# Fitting an antibody to a DUF86 protein

Our target is a DUF86 domain-containing protein from a Deltaproteobacteria bacterium. The site is a patch of helices and connecting loops, mostly in the latter half of its sequence, and our binder is an antibody Fv.

Target: MLIIREDQMEVLGNYMLNKFENALVTHLNLYFPEKCEAMGESGVREMIRHGIAQAKSYGIVIEYQVSRYINLMFMLGKDFDTDSALPWASEILLNSSFEGTFAKIETLCRAADTHSK

Starting antibody: VH: DVQLQESGPSLVKPSQTLSLTCSVTGDSITKYQWSWIRKFPGNRLEYMGFVLYNGKTNYNPSLKSRISITRDTSKNQYYLDLNSVTTEDTATYYCANSTLKYWGQGTLVTVSA VL: DIVLTQSPATLSVTPGNSVSLSCRASQSVDLFLHWYQQKSHESPRLLIKYANQRVSGIPSRFSGSGSGTDFTLSINSVETEDFGMYFCQQGFGSTWTFGGGTKLEIK

Predicted starting complex, target first:
Amino acid sequence: MLIIREDQMEVLGNYMLNKFENALVTHLNLYFPEKCEAMGESGVREMIRHGIAQAKSYGIVIEYQVSRYINLMFMLGKDFDTDSALPWASEILLNSSFEGTFAKIETLCRAADTHSK
Amino acid sequence: DVQLQESGPSLVKPSQTLSLTCSVTGDSITKYQWSWIRKFPGNRLEYMGFVLYNGKTNYNPSLKSRISITRDTSKNQYYLDLNSVTTEDTATYYCANSTLKYWGQGTLVTVSA
Amino acid sequence: DIVLTQSPATLSVTPGNSVSLSCRASQSVDLFLHWYQQKSHESPRLLIKYANQRVSGIPSRFSGSGSGTDFTLSINSVETEDFGMYFCQQGFGSTWTFGGGTKLEIK
């Protein structure tokens, strides 16, 4: 039970992506209401789709981790992953020495929390 | 295994441009972040900057507009140009990957009349 | 810039004894502090990443601790190949910086 397989995500992904995207729109409007109002629902969905694609390029495909990645986009900017003012973001995302994507995402979120203080 | 090697002149005159090449083998420079670091006499290390897989750069503000880091993906090389050098730019120059785990051997560049 | 202050500047130790090297940051870098060893005529070698994570291939006598502003590199039972320079580096600020180094030498 239990292992989320990439090919199952892609095959079920259109159905599950719709459900995931809808849940994220609700979540993002709750936590980032001003940004979501400014960009509109279609803008929010474009951000979500960009985030899904960009996270996948770093090997981040588990829904919880992808949602964490997208939260960072709303906290730090759409292209935080390559922002020269945030050099820790690209270092963490490109670091092949992490034992899986969970540790990578947790490290990334920790940096973002420290940056915001 | 990723390997990096610096090449370029060992002596540069003041006011000239210091130009170095880092040759990367064992992986493509289009995948990662690639750095330049230097070590001054007296063992002080300075992070100079990097170029990303997408060509974006980050430069140490202390080097202002004197520094340029570029790349040639067809040769799997990236480059350092440091303009208007003085004797204070005498250092051992290193290229390194994004996590600073893989370093070149370093090349000493002396700035002298 | 985030200034990293390493102490002591020089540490003399008899092989077999244990030592601790200090790195203090001028502002919080949380866990984004890394440790390097550099021997004469060699490139720096990454020992510890993210304050306390030993890099694969680094002997278990090396360990790191701390978070925020105060960090320590510990070497249990120093061996003769351990002598050289040790640097801390912060990877959090918009400009990455190194400490001034600690020279570990034979007593």
């Amino acid at each position: 039970m239990l292992i989320i397989r990439e090919d199952q995500m892609e095959v079920l992904g259109n159905y599950m992506l719709n459900k995931f995207e809808n849940a994220l729109v609700t979540h993002l409007n709750l936590y980032f209401p001003e940004k979501c109002e400014a960009m509109g629902e279609s803008g929010v969905r474009e951000m979500i789709r960009h985030g899904i694609a960009q996270a996948k390029s770093y090997g981040i495909v588990i829904e919880y981790q992808v949602s964490r990645y997208i939260n960072l986009m709303f906290m730090l900017g759409k292209d935080f992953d390559t922002d020269s003012a945030l050099p820790w973001a690209s270092e963490i995302l490109l670091n092949s020495s992490f034992e899986g994507t969970f540790a990578k995402i947790e490290t990334l979120c920790r940096a973002a929390d420290t940056h915001s203080k | 295994d990723v390997q990096l090697q610096e090449s370029g002149p060992s002596l540069v005159k003041p006011s000239q441009t210091l130009s170095l090449t880092c040759s990367v083998t064992g992986d493509s420079i289009t995948k990662y972040q690639w750095s330049w670091i230097r070590k001054f006499p007296g063992n002080r290390l300075e992070y100079m900057g990097f170029v990303l897989y997408n060509g974006k750069t980050n430069y140490n503000p202390s080097l202002k507009s004197r520094i340029s880091i570029t790349r040639d993906t067809s040769k799997n090389q990236y480059y350092l140009d440091l303009n208007s050098v003085t004797t204070e730019d005498t250092a051992t120059y290193y290229c390194a990957n994004s996590t600073l785990k893989y370093w070149g051997q370093g090349t000493l560049v002396t700035v002298s009349a | 810039d985030i200034v990293l202050t390493q102490s002591p500047a020089t540490l003399s130790v008899t092989p077999g004894n244990s030592v601790s090297l200090s790195c203090r940051a001028s502002q919080s870098v949380d866990l984004f502090l890394h440790w390097y060893q550099q021997k004469s005529h060699e490139s720096p070698r990454l020992l510890i990443k993210y304050a306390n994570q030993r890099v694969s291939g680094i002997p278990s006598r090396f360990s790191g601790s701390g978070s925020g502003t105060d960090f320590t590199l510990s070497i249990n039972s120093v061996e003769t190949e351990d002598f050289g320079m040790y640097f801390c580096q912060q990877g959090f600020g918009s400009t990455w910086t190194f400490g001034g180094g600690t020279k570990l030498e034979i007593k």

The structures are all computed, and each effect comes from a model's assessment of the interface, with nothing measured. H: and L: mark heavy- and light-chain residues, numbered sequentially along each chain; unprefixed residues are the target's. We compare each variant with the template, the best design so far.

## The light-chain loops and CDR-H2

We begin with L:Tyr50Arg and L:Ser94Asn, whose predicted effect on binding is strongly negative. In the template, L:Tyr50 in CDR-L2 hydrogen-bonds to Glu91 and Asn95 and rests against Phe98, while L:Ser94 in CDR-L3 meets Ala85. The variant cannot be placed reliably. Arginine may be a poor substitute for that ring, but either swap could be responsible.

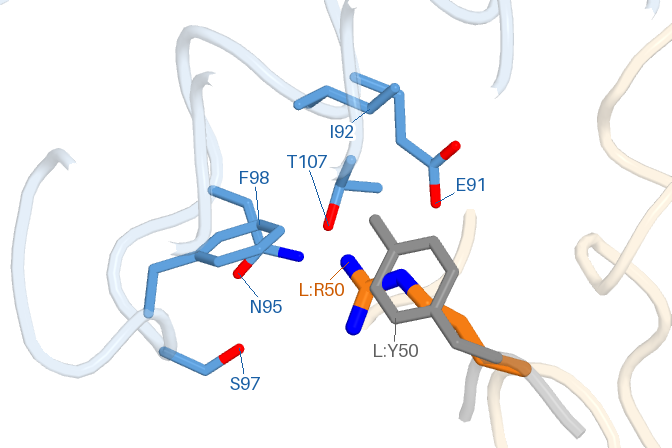
L:Tyr50Arg near Glu91, Asn95 and Phe98, with the old side chain gray, the new one orange and target residues blue. Dashes in these pictures mark polar contacts in a single prediction; the discussion ignores those that don't recur across predictions.

Next, H:Thr57Tyr with L:Ser94Asn is expected to make the binder far inferior to the template. H:Thr57, in CDR-H2, only grazes Ser84. Both replacements are larger and might crowd this target loop, though the model offers no dependable complex to check.

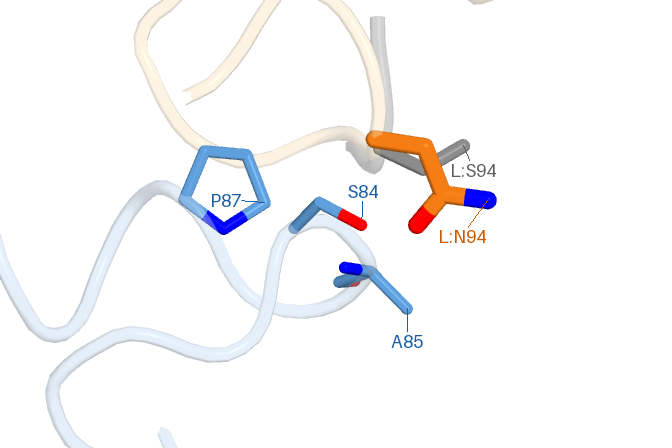
L:Ser94Asn beside Ser84, Ala85 and Pro87.

The sequence containing H:Phe50Ile and L:Phe32Tyr is predicted to bind much more loosely. H:Phe50 in CDR-H2 normally leans on Pro87, and L:Phe32 in CDR-L1 lies against Thr107, Arg110 and Ala111. One ring disappears, the other gains a polar hydroxyl, and the placement becomes uncertain.

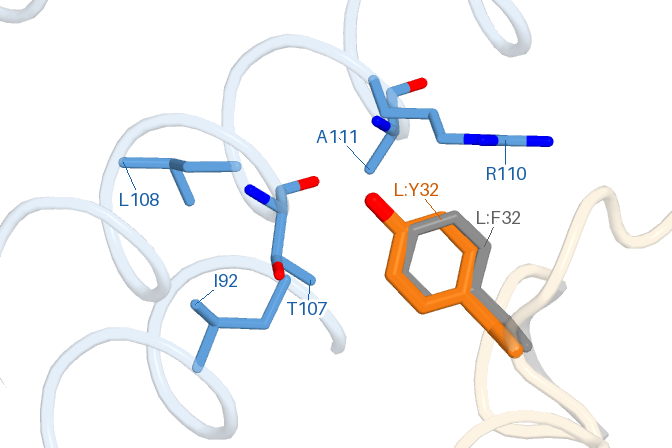
L:Phe32Tyr, overlaid on the template's pose, near Thr107, Arg110 and Ala111.

Modelled affinity after L:Leu31Ala and L:Phe32Tyr stands far below the template's, again without a trustworthy pose. Alanine shortens a side chain that rests on Arg110. Since this variant and the previous one share the tyrosine, we may suspect its hydroxyl fits badly, but it is never tested alone.

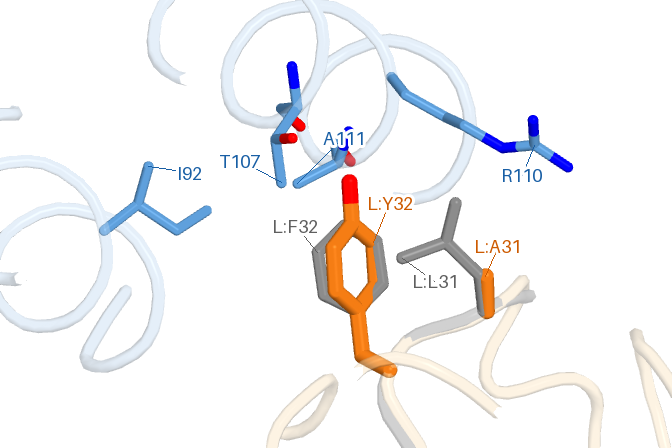
L:Phe32Tyr and L:Leu31Ala, overlaid on the template's pose, near Thr107, Arg110 and Ala111.

For the variant with H:Lys56Asp and L:Ser28Ile, predicted affinity falls. H:Lys56 in CDR-H2 lies along Thr82 and hydrogen-bonds to it, whereas L:Ser28 in CDR-L1 has no lasting contact. The new arrangement is unresolved, but a short acid plausibly suits this spot poorly, with Asp81 and Asp83 flanking the threonine.

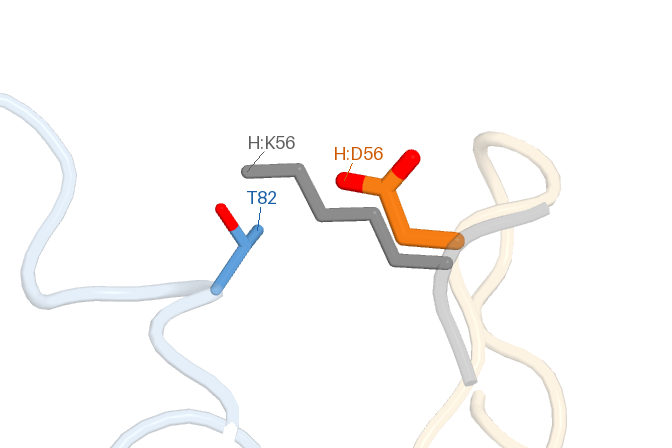
H:Lys56Asp beside Thr82.

Now take L:Phe32Ile and L:Lys49Glu. Their computed effect on binding is positive. L:Ile32 trades the ring's contacts for packing on Trp88, a natural partner for a branched hydrophobic group. Framework position L:49 moves its hydrogen bond from Ser97 to Asn95, whose amide can donate to glutamate, and L:Tyr50 picks up Ile92. The swaps share the credit, and both enter the template.

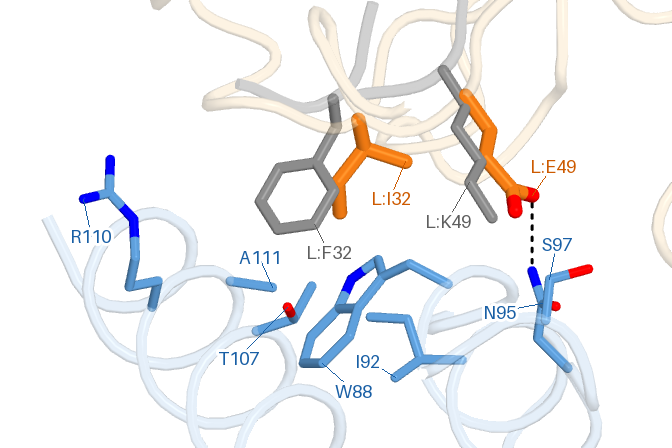
L:Phe32Ile and L:Lys49Glu, with Trp88, Asn95, Ser97 and Ala111.

According to the model, H:Lys56Leu with L:Trp96Met leaves the binder far inferior to this new template, with no settled pose. Leucine cannot hydrogen-bond to Thr82, and methionine replaces a broad CDR-L3 ring lying on Pro87 and Glu91. We cannot separate the two costs.

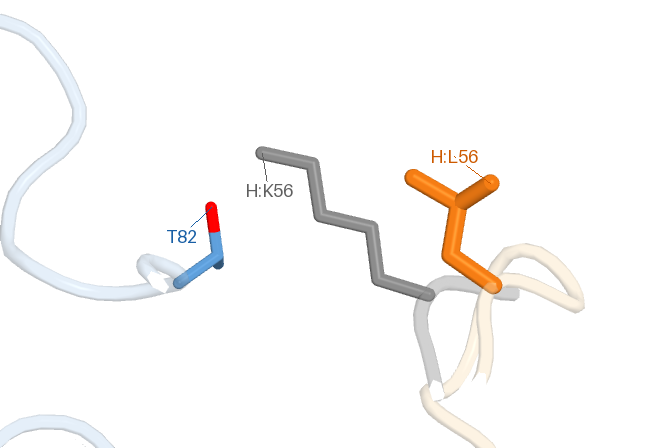
H:Lys56Leu, overlaid on the template's pose, beside Thr82.

## CDR-H1 and the light-chain face

The sequence carrying H:Tyr32Asn and L:Asp30Lys is predicted to bind more tightly. Position H:32, in CDR-H1, just brushes Leu94 before and after. In CDR-L1, L:Asp30 had a salt bridge to Arg110 and a hydrogen bond to Thr114; lysine pairs with Asp113 instead, so this helix end accommodates either charge. L:Leu31 and L:Ile32 gain Ala111, while L:Phe92 loses Ala111, Thr114 and His115. Perhaps CDR-L1 sits better this way. We keep both swaps.

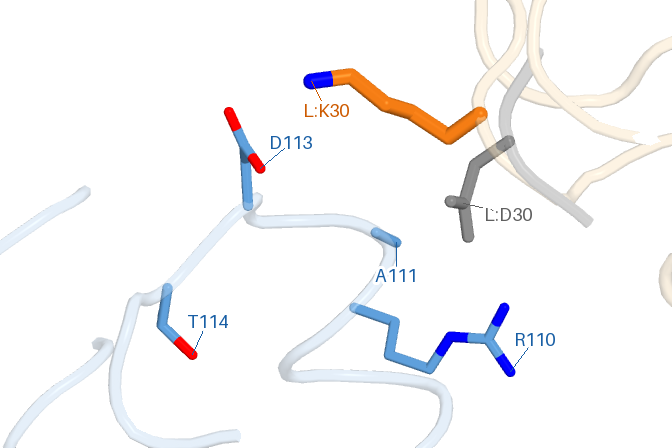
L:Asp30Lys among Arg110, Ala111, Asp113 and Thr114.

Computed affinity after H:Asn32Glu and L:Gly93Gln stands well below the template's. These positions remain marginal to Leu94 and Pro87, respectively. Elsewhere, H:Phe50 loses Pro87, and L:Ser94 shifts from Ala85 onto it. Removing glycine might strain CDR-L3, but the contacts hardly explain so large a drop.

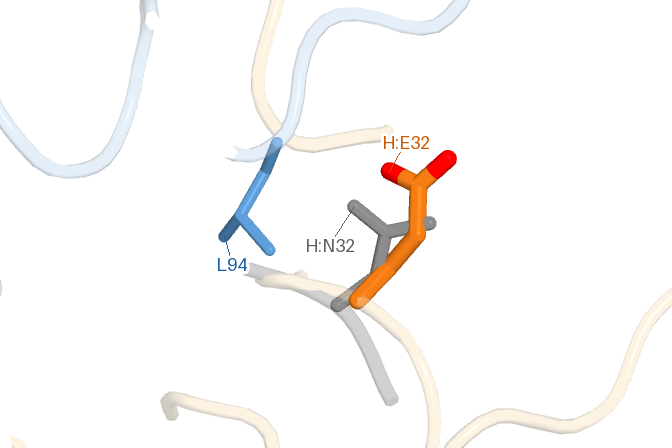
H:Asn32Glu beside Leu94.

For the L:Leu31Val and L:Tyr50Ile variant, predicted affinity falls steeply, and the docking is unreliable. In the template, L:Leu31 covers Arg110 and Ala111, while L:Tyr50 combines its hydrogen bonds with packing on Ile92, Phe98 and Thr107. Isoleucine supplies neither the hydroxyl nor the flat face.

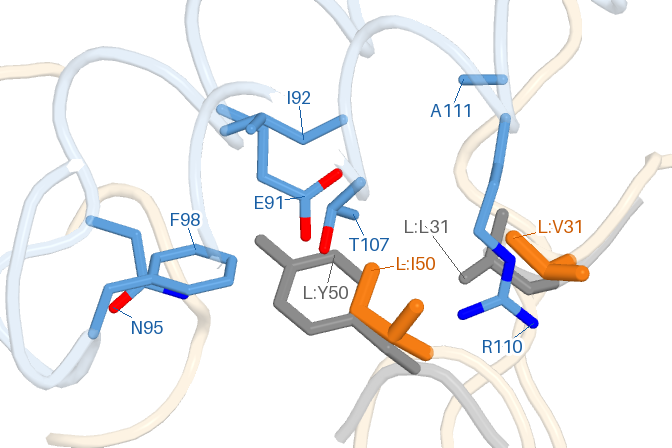
L:Tyr50Ile and L:Leu31Val, with Glu91, Asn95, Phe98 and Arg110.

What about L:Leu31Val with L:Tyr50Phe? The modelled effect on binding is negative, though less severe. Phenylalanine preserves the packing but gives up the bonds to Glu91 and Asn95, and valine no longer reaches Ala111. Because these last two variants differ only at L:50, we can infer that the ring itself helps. The remaining deficit could reflect the missing hydroxyl, the valine or both.

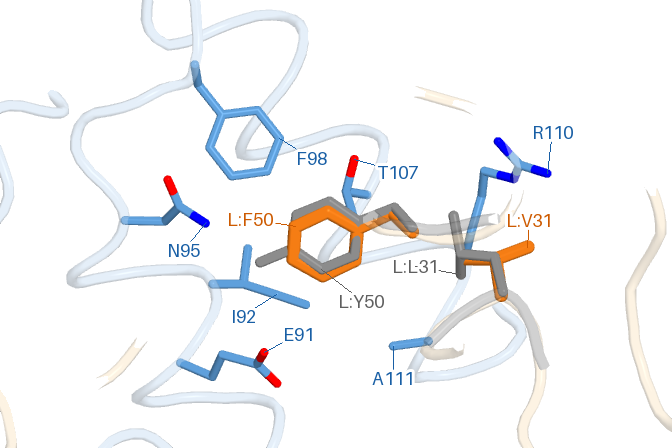
L:Tyr50Phe and L:Leu31Val, with Glu91, Asn95, Phe98 and Ala111.

H:Asn32Gln with L:Gly93Ser is expected to make the binder inferior to the template. Both positions still only skim the target, and H:Leu52 even gains contact with Ser90. The contacts leave this decline unexplained.

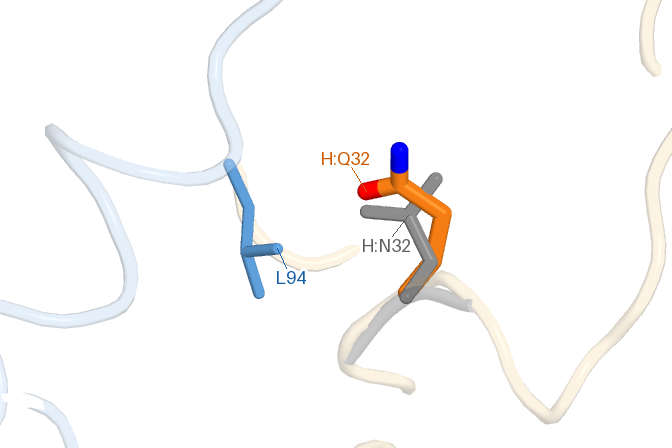
H:Asn32Gln beside Leu94.

## Around Pro87 and Leu94

The sequence containing L:Thr95Pro and L:Trp96Ile binds more tightly in the prediction. L:Ile96 keeps Pro87 but releases Glu91, and position L:95 stays clear of the target. Around them, L:Gly91 forms a backbone-to-backbone hydrogen bond with Trp88, L:Ser94 moves from Ala85 to Pro87, and H:Asn58 settles against Ser84, although H:Phe50 leaves Pro87. A stiffer CDR-L3 with a smaller side chain may nestle closer. This pair joins the template.

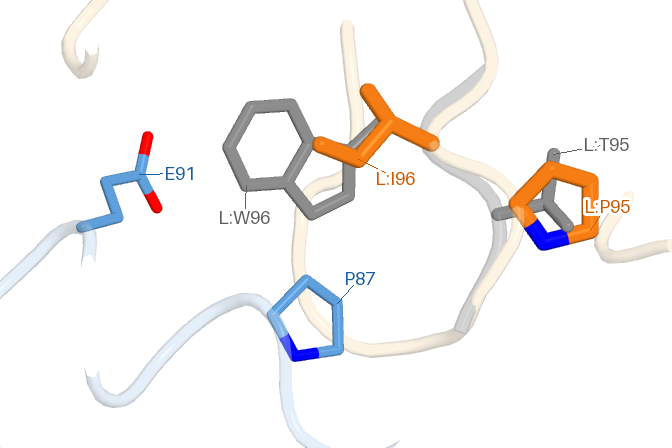
L:Trp96Ile and L:Thr95Pro, with Pro87 and Glu91.

Predicted affinity after H:Asn32Lys and H:Asn54Arg stands far below the template's. H:Lys32 remains at the fringe of Leu94, and CDR-H2 position H:54 exchanges a glancing contact with Thr82 for one with Gln54. Both add positive charge without finding an acidic partner, which might be costly, but the contacts say little.

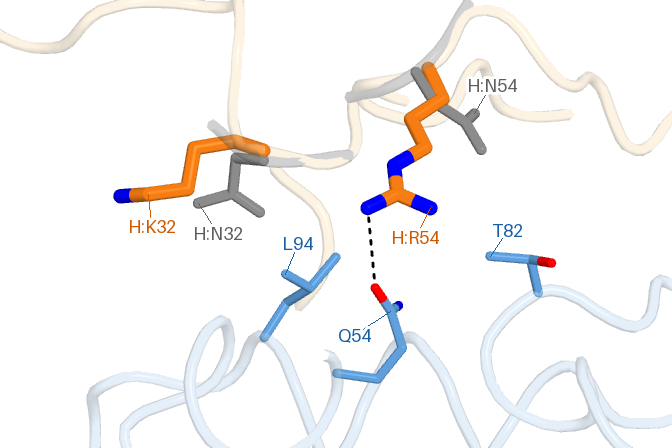
H:Asn32Lys and H:Asn54Arg, with Gln54, Thr82 and Leu94.

For the H:Tyr53Arg and L:Ser94Asn variant, computed affinity stays roughly level. In CDR-H2, arginine preserves tyrosine's packing on Tyr58 and Leu94, and replaces hydrogen bonds to Gln54 and Tyr58 with bonds to Ser57, including its backbone. L:Asn94 loosens the contact with Pro87; H:Gln33 gains Leu94, and L:His34 loses its bond to Glu91. Gains and losses seem to cancel, so asparagine at L:94 is tolerable in this setting. The template stays.

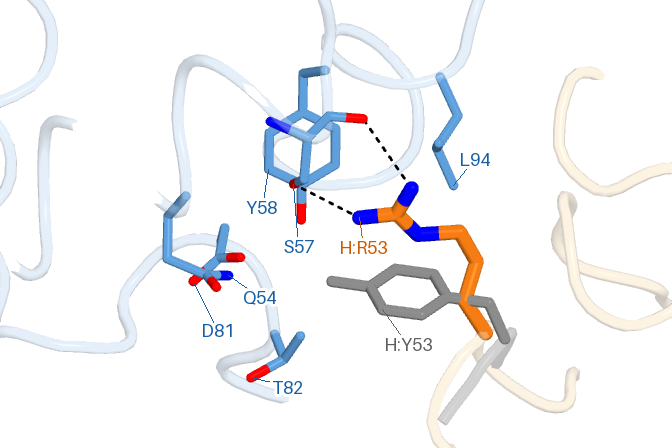
H:Tyr53Arg among Gln54, Ser57, Tyr58 and Leu94.

The predicted effect of H:Ser98Leu and L:Gly93Ser on binding is negative. In CDR-H3, serine was lightly touching Glu91 and Leu94; leucine grazes Pro87, Ser90 and Glu91 without packing firmly. L:Ser93 drifts off the target. L:Phe92 gains a backbone hydrogen bond to Trp88, but H:Gln33 loses its bond to Ser90 and L:Ser94 leaves Pro87. Leucine may crowd its neighbors, though the glycine swap is also suspect.

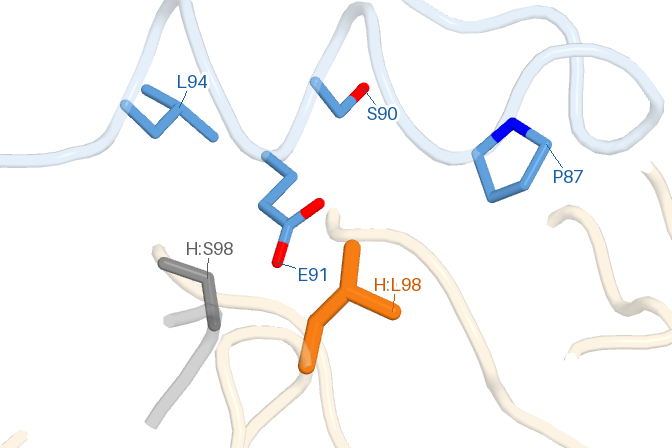
H:Ser98Leu near Pro87, Ser90, Glu91 and Leu94.

H:Gln33Arg with H:Ser98Gly makes the binder superior to the template, as modelled. In CDR-H1, arginine retains the hydrogen bond to Ser90, adds one to the Pro87 backbone and lies against Glu91, whose charge it complements. L:Tyr50 also regains a hydrogen bond to Glu91. H:Gly98 makes only faint contact there and may simply leave room for the arginine. We carry both forward.

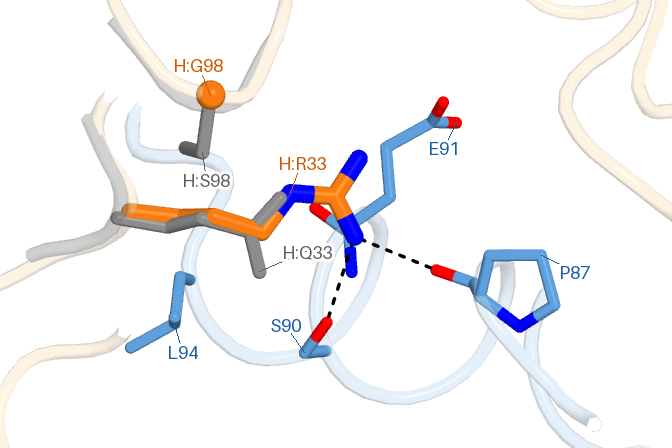
H:Gln33Arg and H:Ser98Gly, with Pro87, Ser90, Glu91 and Leu94.

The sequence containing L:Tyr50Gly and L:Phe92Ile is predicted to bind far more loosely. L:Ile92 in CDR-L3 still meets Trp88, as phenylalanine did, but glycine abandons all of the tyrosine's contacts. H:Asn58 also stops packing on Ser84, and new hydrogen bonds from H:Lys56 to Thr82 and L:Lys30 to the Ala111 backbone do not compensate. The missing tyrosine is the likeliest cause.

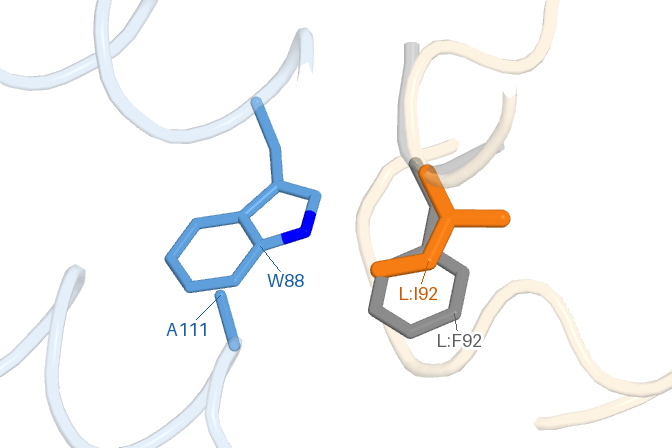
L:Phe92Ile beside Trp88 and Ala111.

## The whole interface

Our best design carries H:Tyr32Asn, H:Gln33Arg, H:Ser98Gly, L:Asp30Lys, L:Phe32Ile, L:Lys49Glu, L:Thr95Pro and L:Trp96Ile. Its interface is confidently modelled, and its predicted binding far exceeds that of the starting antibody.

Final antibody: VH: DVQLQESGPSLVKPSQTLSLTCSVTGDSITKNRWSWIRKFPGNRLEYMGFVLYNGKTNYNPSLKSRISITRDTSKNQYYLDLNSVTTEDTATYYCANGTLKYWGQGTLVTVSA VL: DIVLTQSPATLSVTPGNSVSLSCRASQSVKLILHWYQQKSHESPRLLIEYANQRVSGIPSRFSGSGSGTDFTLSINSVETEDFGMYFCQQGFGSPITFGGGTKLEIK

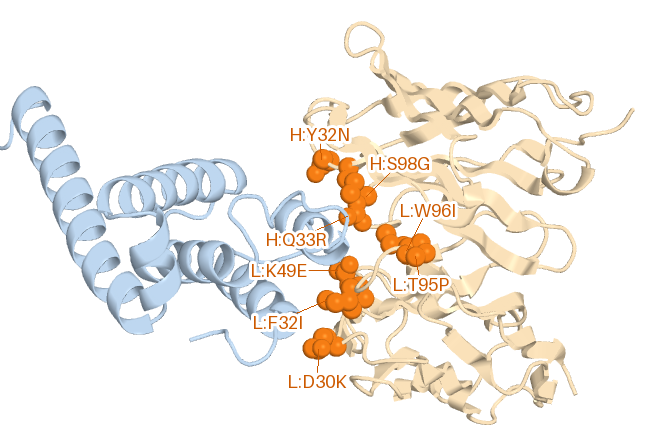
The final complex, with the target pale blue, the binder pale orange and side chains that differ from the start as orange spheres.

So what does this target want? Remembering that the swaps come in pairs, the predictions favor tyrosine at L:50, with its ring against Ile92, Phe98 and Thr107 and its hydroxyl serving Glu91 and Asn95. They favor arginine at H:33 reaching Pro87 and Ser90, with glycine at H:98, and glutamate at L:49 facing Asn95.

Around Pro87, Trp88 and Ala111, they favor aliphatic packing from leucine at L:31 and isoleucine at L:32 and L:96, with proline at L:95. At the edges, they favor lysine at L:30 near Asp113 and at H:56 on Thr82, while H:53 appears to accept tyrosine or arginine over Leu94.

The predictions argue against replacing L:Tyr50 or H:Lys56, shortening L:Leu31 or putting tyrosine at L:32. They also suggest keeping L:Gly93 and avoiding longer polar or charged replacements for H:Asn32, even though both positions scarcely meet the target.